# Side-chain changes in an antibody against a DUF177 domain-containing protein

Target, a DUF177 domain-containing protein from Actinomycetota: MRTPERNHGLRIVVSDLLRRPGSQRDEERQAFFDDVAITGSAVGPGDPVRLALHLESVNDGIILTGQATATWTGECRRCLRPVTGILSADLLEVFEPHPAEGETQLLEGAHIDVEPVAREAALLGLPLAPLCRADCPGLCPTCGVDLSDGTCSCAPEVVDHRWAALDELR

Starting antibody Fv: VH: QVQLVQSGAEVKKPGSSVKVSCKASGYNLDDFVANWVRQAPGQGLEWIGQIDAEDGETNYNAKFQGRVTITVDKSTTTAYMELSSLRSEDTAVYFCAGADKEEDPLLLEYWGQGTTVTVSS VL: DIQMTQSPSSLSASVGDRVTITCKASQDISNDLAWYQQKPGKAPKFLIYYARFPHWGVPDRFSGSGSGTDFTLTISSLQPEDFATYFCQQLKSRPVTFGQGTKLEIK

Here is the predicted structure of the unmutated complex.
């Protein structure tokens, strides 16, 4: 898979850290993706996933901590208006020569690749079903009017008590 | 994938010169540092020198200074080592070894298959 | 120049044995050491860098330790394919120098 030109530098050289156990370094990177999207929201290909990274050398590898942040866009789950927000995800990754599948990352020679870390953090941070506001009334199920803009004369739908309670729990 | 492929075996007379080639593939040329190492029969490894493929800067082992010339042709991604005034003690297998200068120019990560040079009277 | 001295020069061992090979530098080289494996008629194969990190694809039975002037390569359970000569290399300064090699033979 070809790395986009703007993702230059996501393979971080750590030879200086590997030479000196206990040494530390802070790094900042940004990444762009065209595949960070879920049903309800996405990070656009022009919007960076920003990484604030702290790298610490230990005897058997590199510990990465820090934060990933990005602007996401989506549609309100009730009224379908465009919404945006900021995602923020804490990072904790261990890079080692013989990684445990699904738990630790490959230390590839004297490099660590933080592109997969950034992608996963952004995907996990995206809201599944965002709201434009917590109390959005949504659309009338009969006429489709946006209930935050006005009223309608459609007869109220008879609502099971269980459904009304779920709506209040949002 | 990085690969280093060397030219074939050579038989030379004392006093002559030999030029060994090492074609690199899979490297970023701007980061490639070609190293030359030889191994006499039954002996250990001896570093001859290196060249930075980006700017052509060379570093030679003082033992070979004045007899060795290391060059690189960027257009073919090929490094060359020329050793002159050959003597019988220059009989060895000559290896090229590649380093990435962004990691460490002395870390000899990838090796060619070796080129046997025999100097006989 | 930094001199690298390996011991032993050769050793014999059986499949399954734990083997240790040592390398001593003539001056402090910190953690700047690599290990190589060389089979007869082949180029050296890169094993360990910065004294302790295995290269990609190197089996878990290979480990390196040490710092300063004294370094050790350990093979925890010897396999038939481990018959080879092993070299250390200092990474501290030019000229690059190697240990003289340790030949590992199977009994």
């Amino acid at each position: 898979m070809r790395t986009p030109e703007r993702n230059h530098g996501l393979r971080i050289v750590v030879s200086d850290l590997l030479r000196r156990p206990g040494s530390q370094r802070d790094e900042e990177r940004q990444a762009f993706f065209d595949d960070v999207a879920i049903t309800g929201s996405a990070v656009g290909p022009g919007d960076p996933v920003r990484l604030a990274l702290h790298l610490e050398s230990v005897n058997d590898g590199i510990i990465l901590t820090g934060q990933a942040t990005a602007t996401w866009t989506g549609e309100c789950r009730r009224c379908l208006r465009p919404v945006t927000g900021i995602l923020s995800a804490d990072l904790l990754e261990v890079f080692e020569p013989h990684p445990a599948e699904g738990e630790t990352q490959l230390l590839e020679g004297a490099h660590i690749d933080v592109e997969p870390v950034a992608r996963e953090a952004a995907l996990l941070g995206l809201p599944l079903a965002p709201l434009c506001r917590a109390d959005c009334p949504g659309l009338c199920p009969t006429c489709g009017v946006d209930l935050s803009d006005g009223t309608c004369s459609c007869a109220p739908e008879v609502v099971d008590h269980r459904w009304a309670a779920l709506d209040e729990l949002r | 994938q990085v690969q280093l492929v060397q030219s074939g075996a050579e038989v030379k007379k004392p006093g002559s010169s030999v030029k060994v080639s090492c074609k690199a593939s899979g490297y970023n040329l701007d980061d490639f540092v070609a190293n030359w190492v030889r191994q006499a029969p039954g002996q250990g490894l001896e570093w001859i020198g290196q060249i930075d493929a980006e700017d052509g800067e060379t570093n030679y082992n003082a033992k070979f200074q004045g007899r060795v010339t290391i060059t690189v042709d960027k257009s073919t991604t090929t490094a060359y080592m020329e050793l002159s005034s050959l003597r019988s003690e220059d009989t060895a297998v000559y290896f090229c070894a590649g380093a990435d200068k962004e990691e460490d120019p002395l870390l000899l990560e990838y090796w060619g298959q070796g080129t046997t040079v025999t100097v006989s009277s | 120049d930094i001199q690298m001295t390996q011991s032993p020069s050769s050793l014999s061992a059986s499949v399954g044995d734990r083997v240790t090979i040592t390398c001593k530098a003539s001056q402090d080289i910190s953690n700047d050491l690599a290990w190589y494996q060389q089979k007869p008629g082949k180029a050296p194969k890169f094993l360990i860098y910065y004294a302790r990190f295995p290269h990609w694809g190197v089996p878990d039975r290979f480990s390196g330790s040490g710092s300063g002037t004294d370094f050790t390569l350990t093979i925890s359970s010897l396999q038939p394919e481990d018959f080879a000569t092993y070299f250390c290399q200092q990474l501290k300064s030019r000229p690059v120098t190697f240990g003289q090699g340790t030949k590992l033979e199977i009994k």

The target site comprised helical residues Ser15, Leu18 and Arg19, strand residues Val13 and His111, and loops bearing Asn59, Pro97 and Leu107 to Ala110. The antibody met it mainly through light-chain CDR-L2, aided by CDR-L1 and heavy-chain CDR-H3. Residues are numbered sequentially along each chain. All structures and binding effects were computed, not measured.

## 1. Light-chain F53W + W56P

In CDR-L2, Phe53 rested against target Leu18, Asn59, Asp60 and Leu107, and Trp56 against target Leu106. Introducing F53W + W56P raised the predicted affinity, and both changes were kept.

Trp53 traded target Asn59 for Gly61 and Pro97 and hydrogen-bonded to the Leu18 backbone, while Pro56 settled against target Glu108 and Gly109. Light-chain Arg52 lost its own bond to Leu18. The indole's broader face and NH donor may have helped, as may proline's compactness.

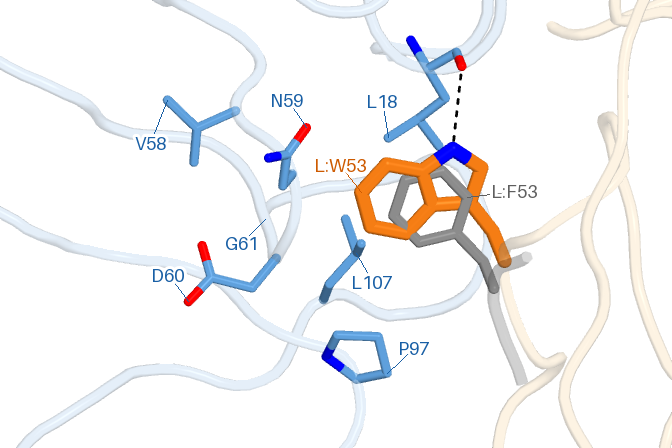
Light-chain F53W near target Leu18, Asp60, Gly61 and Pro97, with the old side chain gray, the new one orange and target residues blue. These views use one predicted model apiece and draw its polar contacts as dashes; the text follows the consensus of the predictions, so the two can differ.

## 2. Light-chain Y50K + P54V

Tyr50 covered target Ser15, Leu18 and Arg19, hydrogen-bonding to the last, and Pro54 touched target Pro97. Y50K + P54V was expected to lower affinity sharply relative to the best design so far.

The mutant could not be placed reliably. Lysine may have been repelled by Arg19, and removing proline may have loosened CDR-L2.

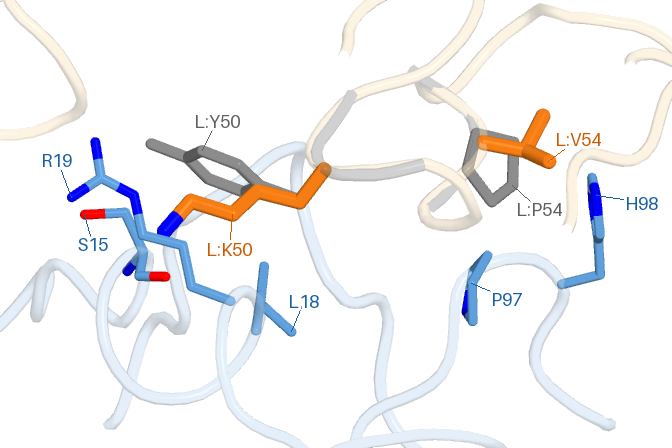
Light-chain Y50K + P54V overlaid on the earlier pose, near target Leu18, Arg19 and Pro97.

## 3. Heavy-chain E103L + light-chain W53T

Glu103, in CDR-H3, touched target Val13, Ala110 and His111, with hydrogen bonds to His111 and, through backbone, Ser15. Trp53 spanned target Leu18 and the adjoining loops. The predicted outcome was a greatly destabilized complex.

No dependable pose emerged. Threonine was probably too small to replace the indole, although leucine's inability to form side-chain hydrogen bonds could also have mattered.

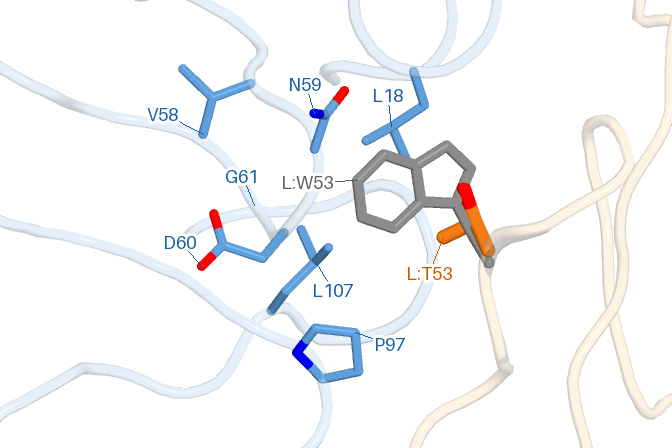
Light-chain W53T overlaid on the earlier pose, near target Leu18, Asp60 and Leu107.

## 4. Heavy-chain E102N + light-chain P56L

Glu102 lay against target Val13, and Pro56 against target Glu108 and Gly109. The computed binding outlook for this mutant was negative.

Its position on the target was uncertain, so contacts offered no explanation. Leucine may have been too bulky beside Gly109, but the asparagine could equally have been responsible.

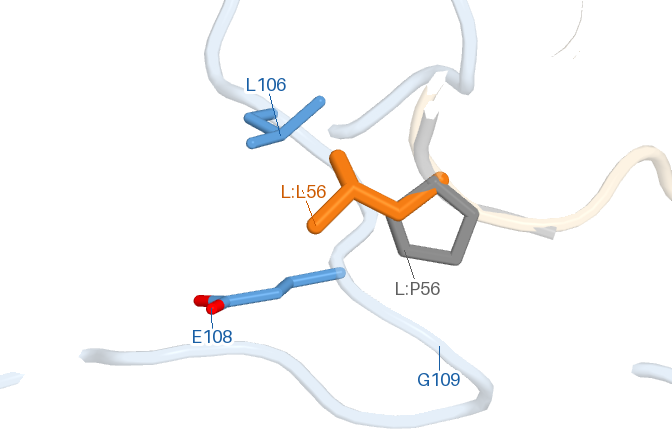
Light-chain P56L near target Leu106, Glu108 and Gly109.

## 5. Heavy-chain E103L + light-chain Y50K

Glu103 bonded to target Ser15 and His111, while Tyr50 lay over the target helix. The variant was predicted to lose much of its affinity.

Again the binding mode was unresolved. Both changes had appeared in earlier unfavorable pairs, but neither was tested alone. Positive charge beside target Arg19 remained a plausible cause.

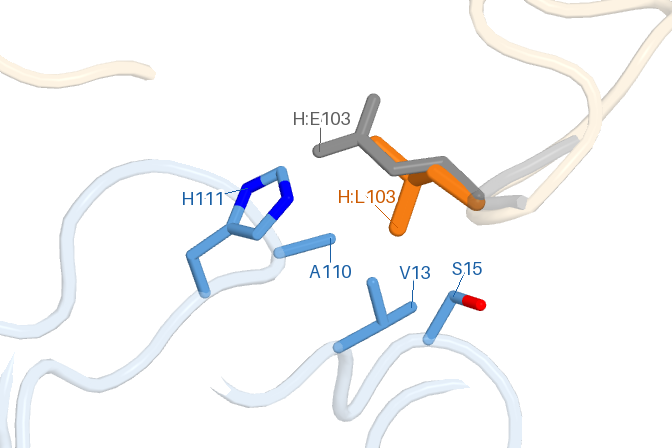
Heavy-chain E103L overlaid on the earlier pose, near target Val13, Ser15, Ala110 and His111.

## 6. Light-chain R52K + P56S

Arg52 touched target Asn59 and hydrogen-bonded to its backbone, and Pro56 met target Glu108 and Gly109. Introducing R52K + P56S left the predicted affinity about the same, and the mutant was not adopted.

Lys52 kept the backbone bond and added another to Asn59, while Ser56 bonded to the Gly109 backbone. These positions apparently tolerated another long donor and another small residue, respectively.

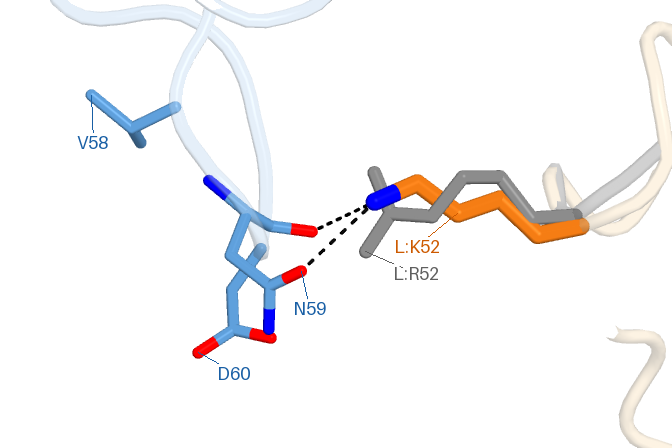
Light-chain R52K near target Val58, Asn59 and Asp60.

## 7. Heavy-chain E102W + light-chain W53F

Glu102 contacted target Val13, and Trp53 bonded to the target Leu18 backbone. E102W + W53F was expected to lower affinity severely.

The model gave no trustworthy arrangement. Phenylalanine had been accommodated at light-chain 53 in the starting design, which suggested that the bulky heavy-chain tryptophan contributed to the loss.

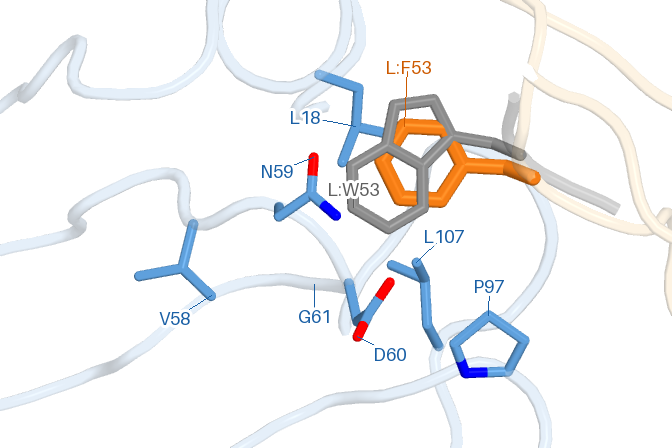
Light-chain W53F near target Leu18, Gly61, Pro97 and Leu107.

## 8. Light-chain Y49F + Y50F

Framework residue Tyr49 touched target Leu18, Gly109 and Ala110, hydrogen-bonding to the backbone of the latter two. Tyr50 covered the target helix and bonded to Arg19. The predicted outcome was a much more stable complex, and this mutant became the best design so far.

Both phenylalanines kept their ring contacts without the hydrogen bonds, and heavy-chain Glu103 left target Val13. A buried hydroxyl must shed its water, and these bonds may not have repaid that cost at one or both positions.

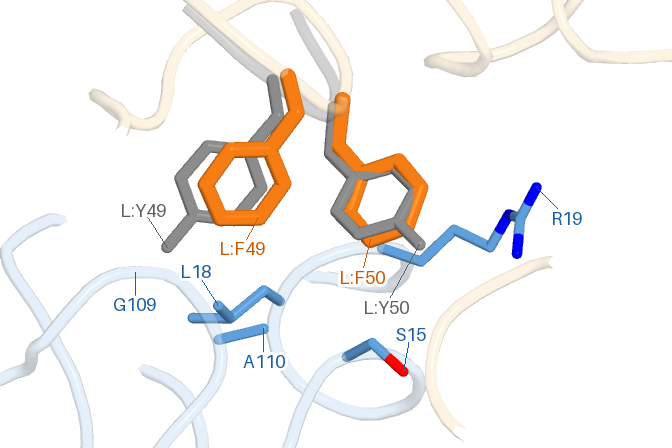
Light-chain Y49F + Y50F near target Ser15, Leu18, Arg19, Gly109 and Ala110.

## 9. Light-chain D32Y + F50Y

Asp32, in CDR-L1, formed a salt bridge with target Arg19, and Phe50 covered target Ser15, Leu18 and Arg19. The modelled binding outlook was unfavorable.

Both tyrosines touched and hydrogen-bonded to Arg19, but Tyr50 lost Leu18. The salt bridges to Arg19 from light-chain 32 and heavy-chain Asp104 both disappeared. Neutral hydroxyls probably substituted poorly for a countercharge.

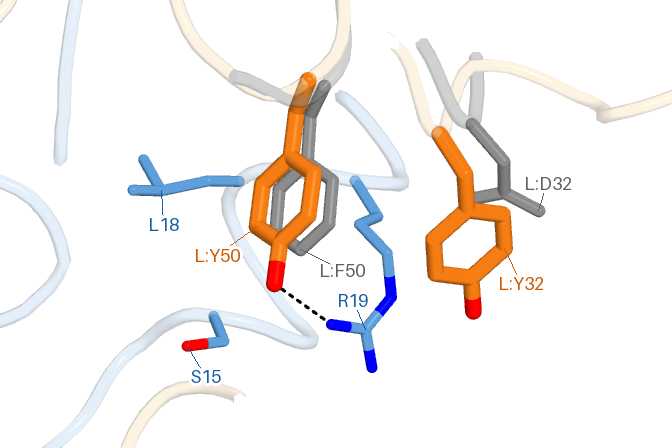
Light-chain D32Y + F50Y near target Ser15, Leu18 and Arg19.

## 10. Light-chain F49T + W53V

Phe49 and Trp53 both touched target Leu18, each linking it to nearby target loops. The variant was predicted to lose a great deal of affinity.

Thr49 made no lasting contact, and Val53 reached only Leu18. Light-chain Arg52 regained contacts with target Leu18 and Pro21, evidently without compensating. The short, branched side chains seemed unable to fill the space the rings had occupied.

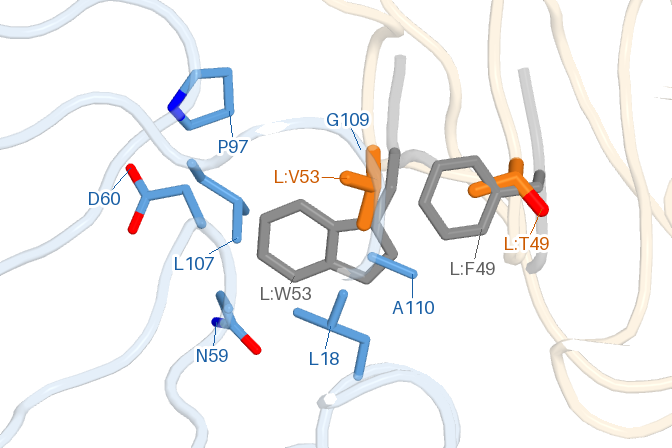
Light-chain F49T + W53V near target Leu18, Leu107, Gly109 and Ala110.

## 11. Heavy-chain Y27W + light-chain F49H

Tyr27, in CDR-H1, had no persistent target contact, whereas Phe49 met target Leu18, Gly109 and Ala110. Introducing Y27W + F49H lowered the predicted affinity.

Trp27 also stayed off the target. His49 kept Gly109 and Ala110 and bonded to the Gly109 backbone, but lost Leu18. The smaller, polar ring was the likelier cause, though an indirect effect of Trp27 was possible.

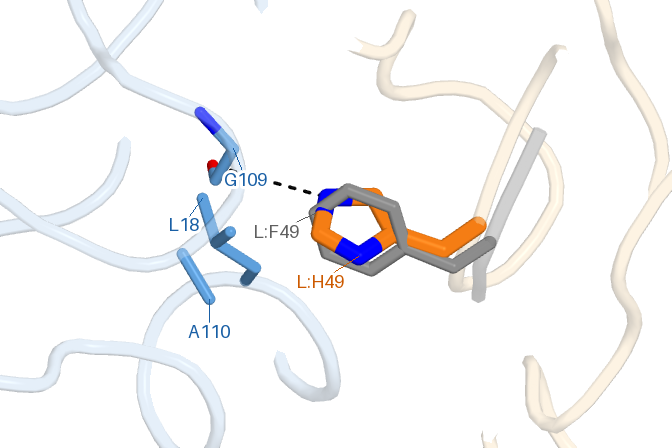
Light-chain F49H near target Leu18, Gly109 and Ala110.

## 12. Light-chain F50Y + W53F

Phe50 lay over the target helix, and Trp53 reached from target Leu18 to Gly61 and Pro97. F50Y + W53F was expected to leave affinity roughly intact, and the best design so far was retained.

Tyr50 kept the helix contacts. Phe53 held target Leu18, Asp60 and Leu107 but lost Gly61, Pro97 and the backbone bond, and heavy-chain Glu103 left target Ala110. Unless the changes offset each other, an aromatic ring mattered more at these positions than its exact identity.

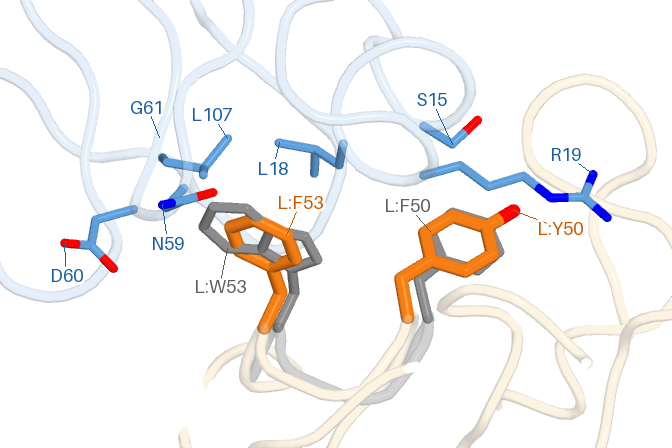
Light-chain F50Y + W53F near target Ser15, Leu18, Arg19, Asp60 and Leu107.

## 13. Heavy-chain E103H + light-chain W53E

Glu103 engaged target Ser15, Ala110 and His111, and Trp53 lay among target Leu18, Asp60 and Leu107. The predicted outcome was strong destabilization of the complex.

The pose could not be established. Glutamate would have put negative charge beside Asp60 and two leucines, a probable mismatch, but histidine's share in the loss was unknown.

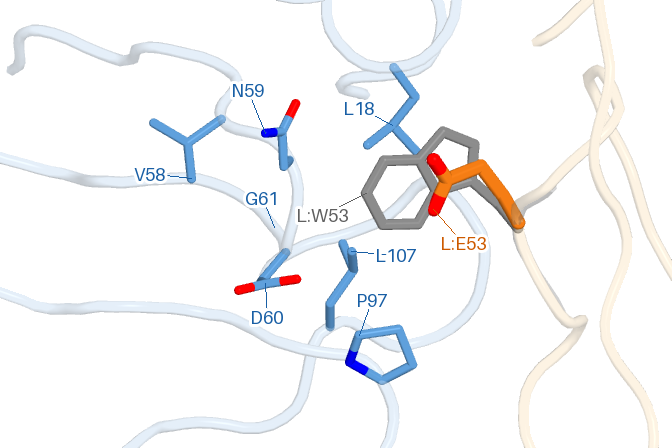
Light-chain W53E overlaid on the earlier pose, near target Leu18, Asp60 and Leu107.

## 14. Light-chain F49Y + P56W

Phe49 touched target Leu18, Gly109 and Ala110, and Pro56 touched target Glu108 and Gly109. With both starting residues restored, the computed binding outlook worsened.

Tyr49 bonded to the Gly109 backbone but lost Ala110, and Trp56 met target Leu106 instead. New contacts from light-chain Pro54 and Val58 to target His98 did not make up the difference. This target loop seemed to prefer a nonpolar ring at 49, a small residue at 56, or both.

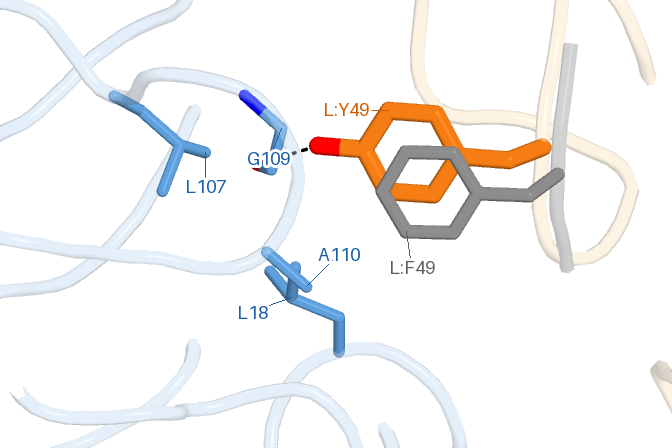
Light-chain F49Y near target Leu18, Leu107, Gly109 and Ala110.

## 15. Light-chain W53F + P54V

Trp53 and Pro54 both touched target Pro97, with Trp53 also bonding to the target Leu18 backbone. The variant was predicted to lose affinity.

Phe53 kept only target Leu18, Asp60 and Leu107, Val54 shifted to target His98, and light-chain Arg52 no longer nestled against target Asn59. Since W53F had been tolerated in mutant 12, losing proline's restraint on the loop was the likelier cause.

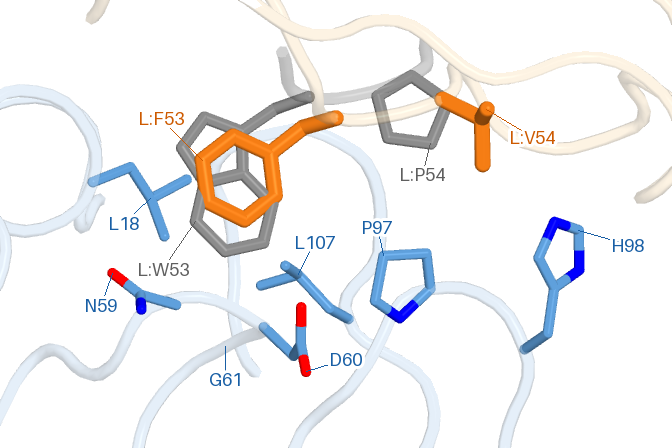
Light-chain W53F + P54V near target Leu18, Pro97, His98 and Leu107.

## 16. Heavy-chain E103V + light-chain F50Y

Glu103 touched target Ala110 and His111 and bonded to His111 and Ser15, while Phe50 covered the target helix. Introducing E103V + F50Y raised the predicted affinity, and both changes were kept.

Val103 retained Ala110 and the backbone bond to Ser15 but released His111. Tyr50 matched the phenylalanine's contacts, and heavy-chain Asp104 lost its salt bridge with target Arg19. The contacts alone did not explain the gain. Compact valine may have suited Ala110 without burying a charge, although its effect was not isolated.

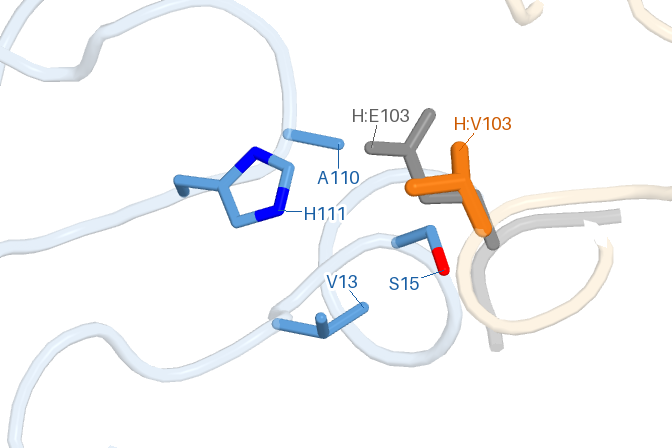
Heavy-chain E103V near target Val13, Ser15, Ala110 and His111.

## The final design

Mutant 16 was the best overall, with a confidently modelled interface and far better predicted binding than the starting antibody. Its net changes were heavy-chain E103V and light-chain Y49F + F53W + W56P.

Final sequence: VH: QVQLVQSGAEVKKPGSSVKVSCKASGYNLDDFVANWVRQAPGQGLEWIGQIDAEDGETNYNAKFQGRVTITVDKSTTTAYMELSSLRSEDTAVYFCAGADKEVDPLLLEYWGQGTTVTVSS VL: DIQMTQSPSSLSASVGDRVTITCKASQDISNDLAWYQQKPGKAPKFLIFYARWPHPGVPDRFSGSGSGTDFTLTISSLQPEDFATYFCQQLKSRPVTFGQGTKLEIK

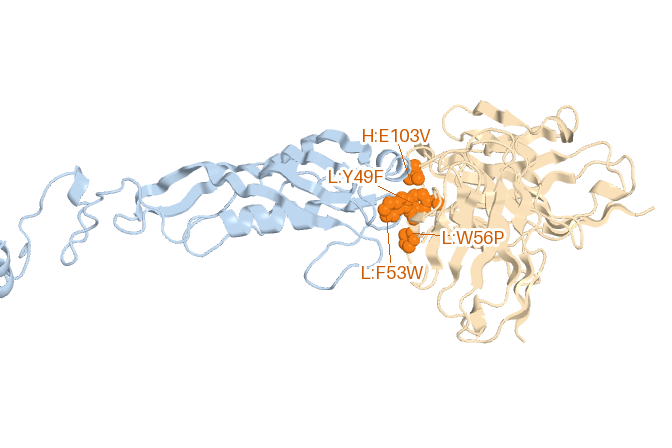
The final complex, with the target pale blue, the binder pale orange and side chains differing from the start as orange spheres.

## What the target wants from a binder

The predictions favored aromatic rings around target Leu18: phenylalanine at light-chain 49, tyrosine or phenylalanine at 50, and tryptophan at 53, where phenylalanine was sometimes tolerated. They also favored light-chain Asp32 opposite target Arg19, arginine or lysine at 52 beside target Asn59, proline at 54, and a small proline or serine at 56 beside target Gly109. At heavy-chain 103, valine preserved the backbone bond to target Ser15 and featured in the best design, whereas leucine and histidine appeared only in unfavorable pairs.

The predictions disfavored small or charged replacements for the aromatic rings, particularly lysine near target Arg19 and glutamate near target Asp60. Mutants with polar residues at light-chain 49, bulky ones at 56, or replacements for heavy-chain Glu102 also fared worse. Because every change came paired with another, these preferences remain inferences, but close nonpolar fit generally appeared to matter more than added hydrogen bonds.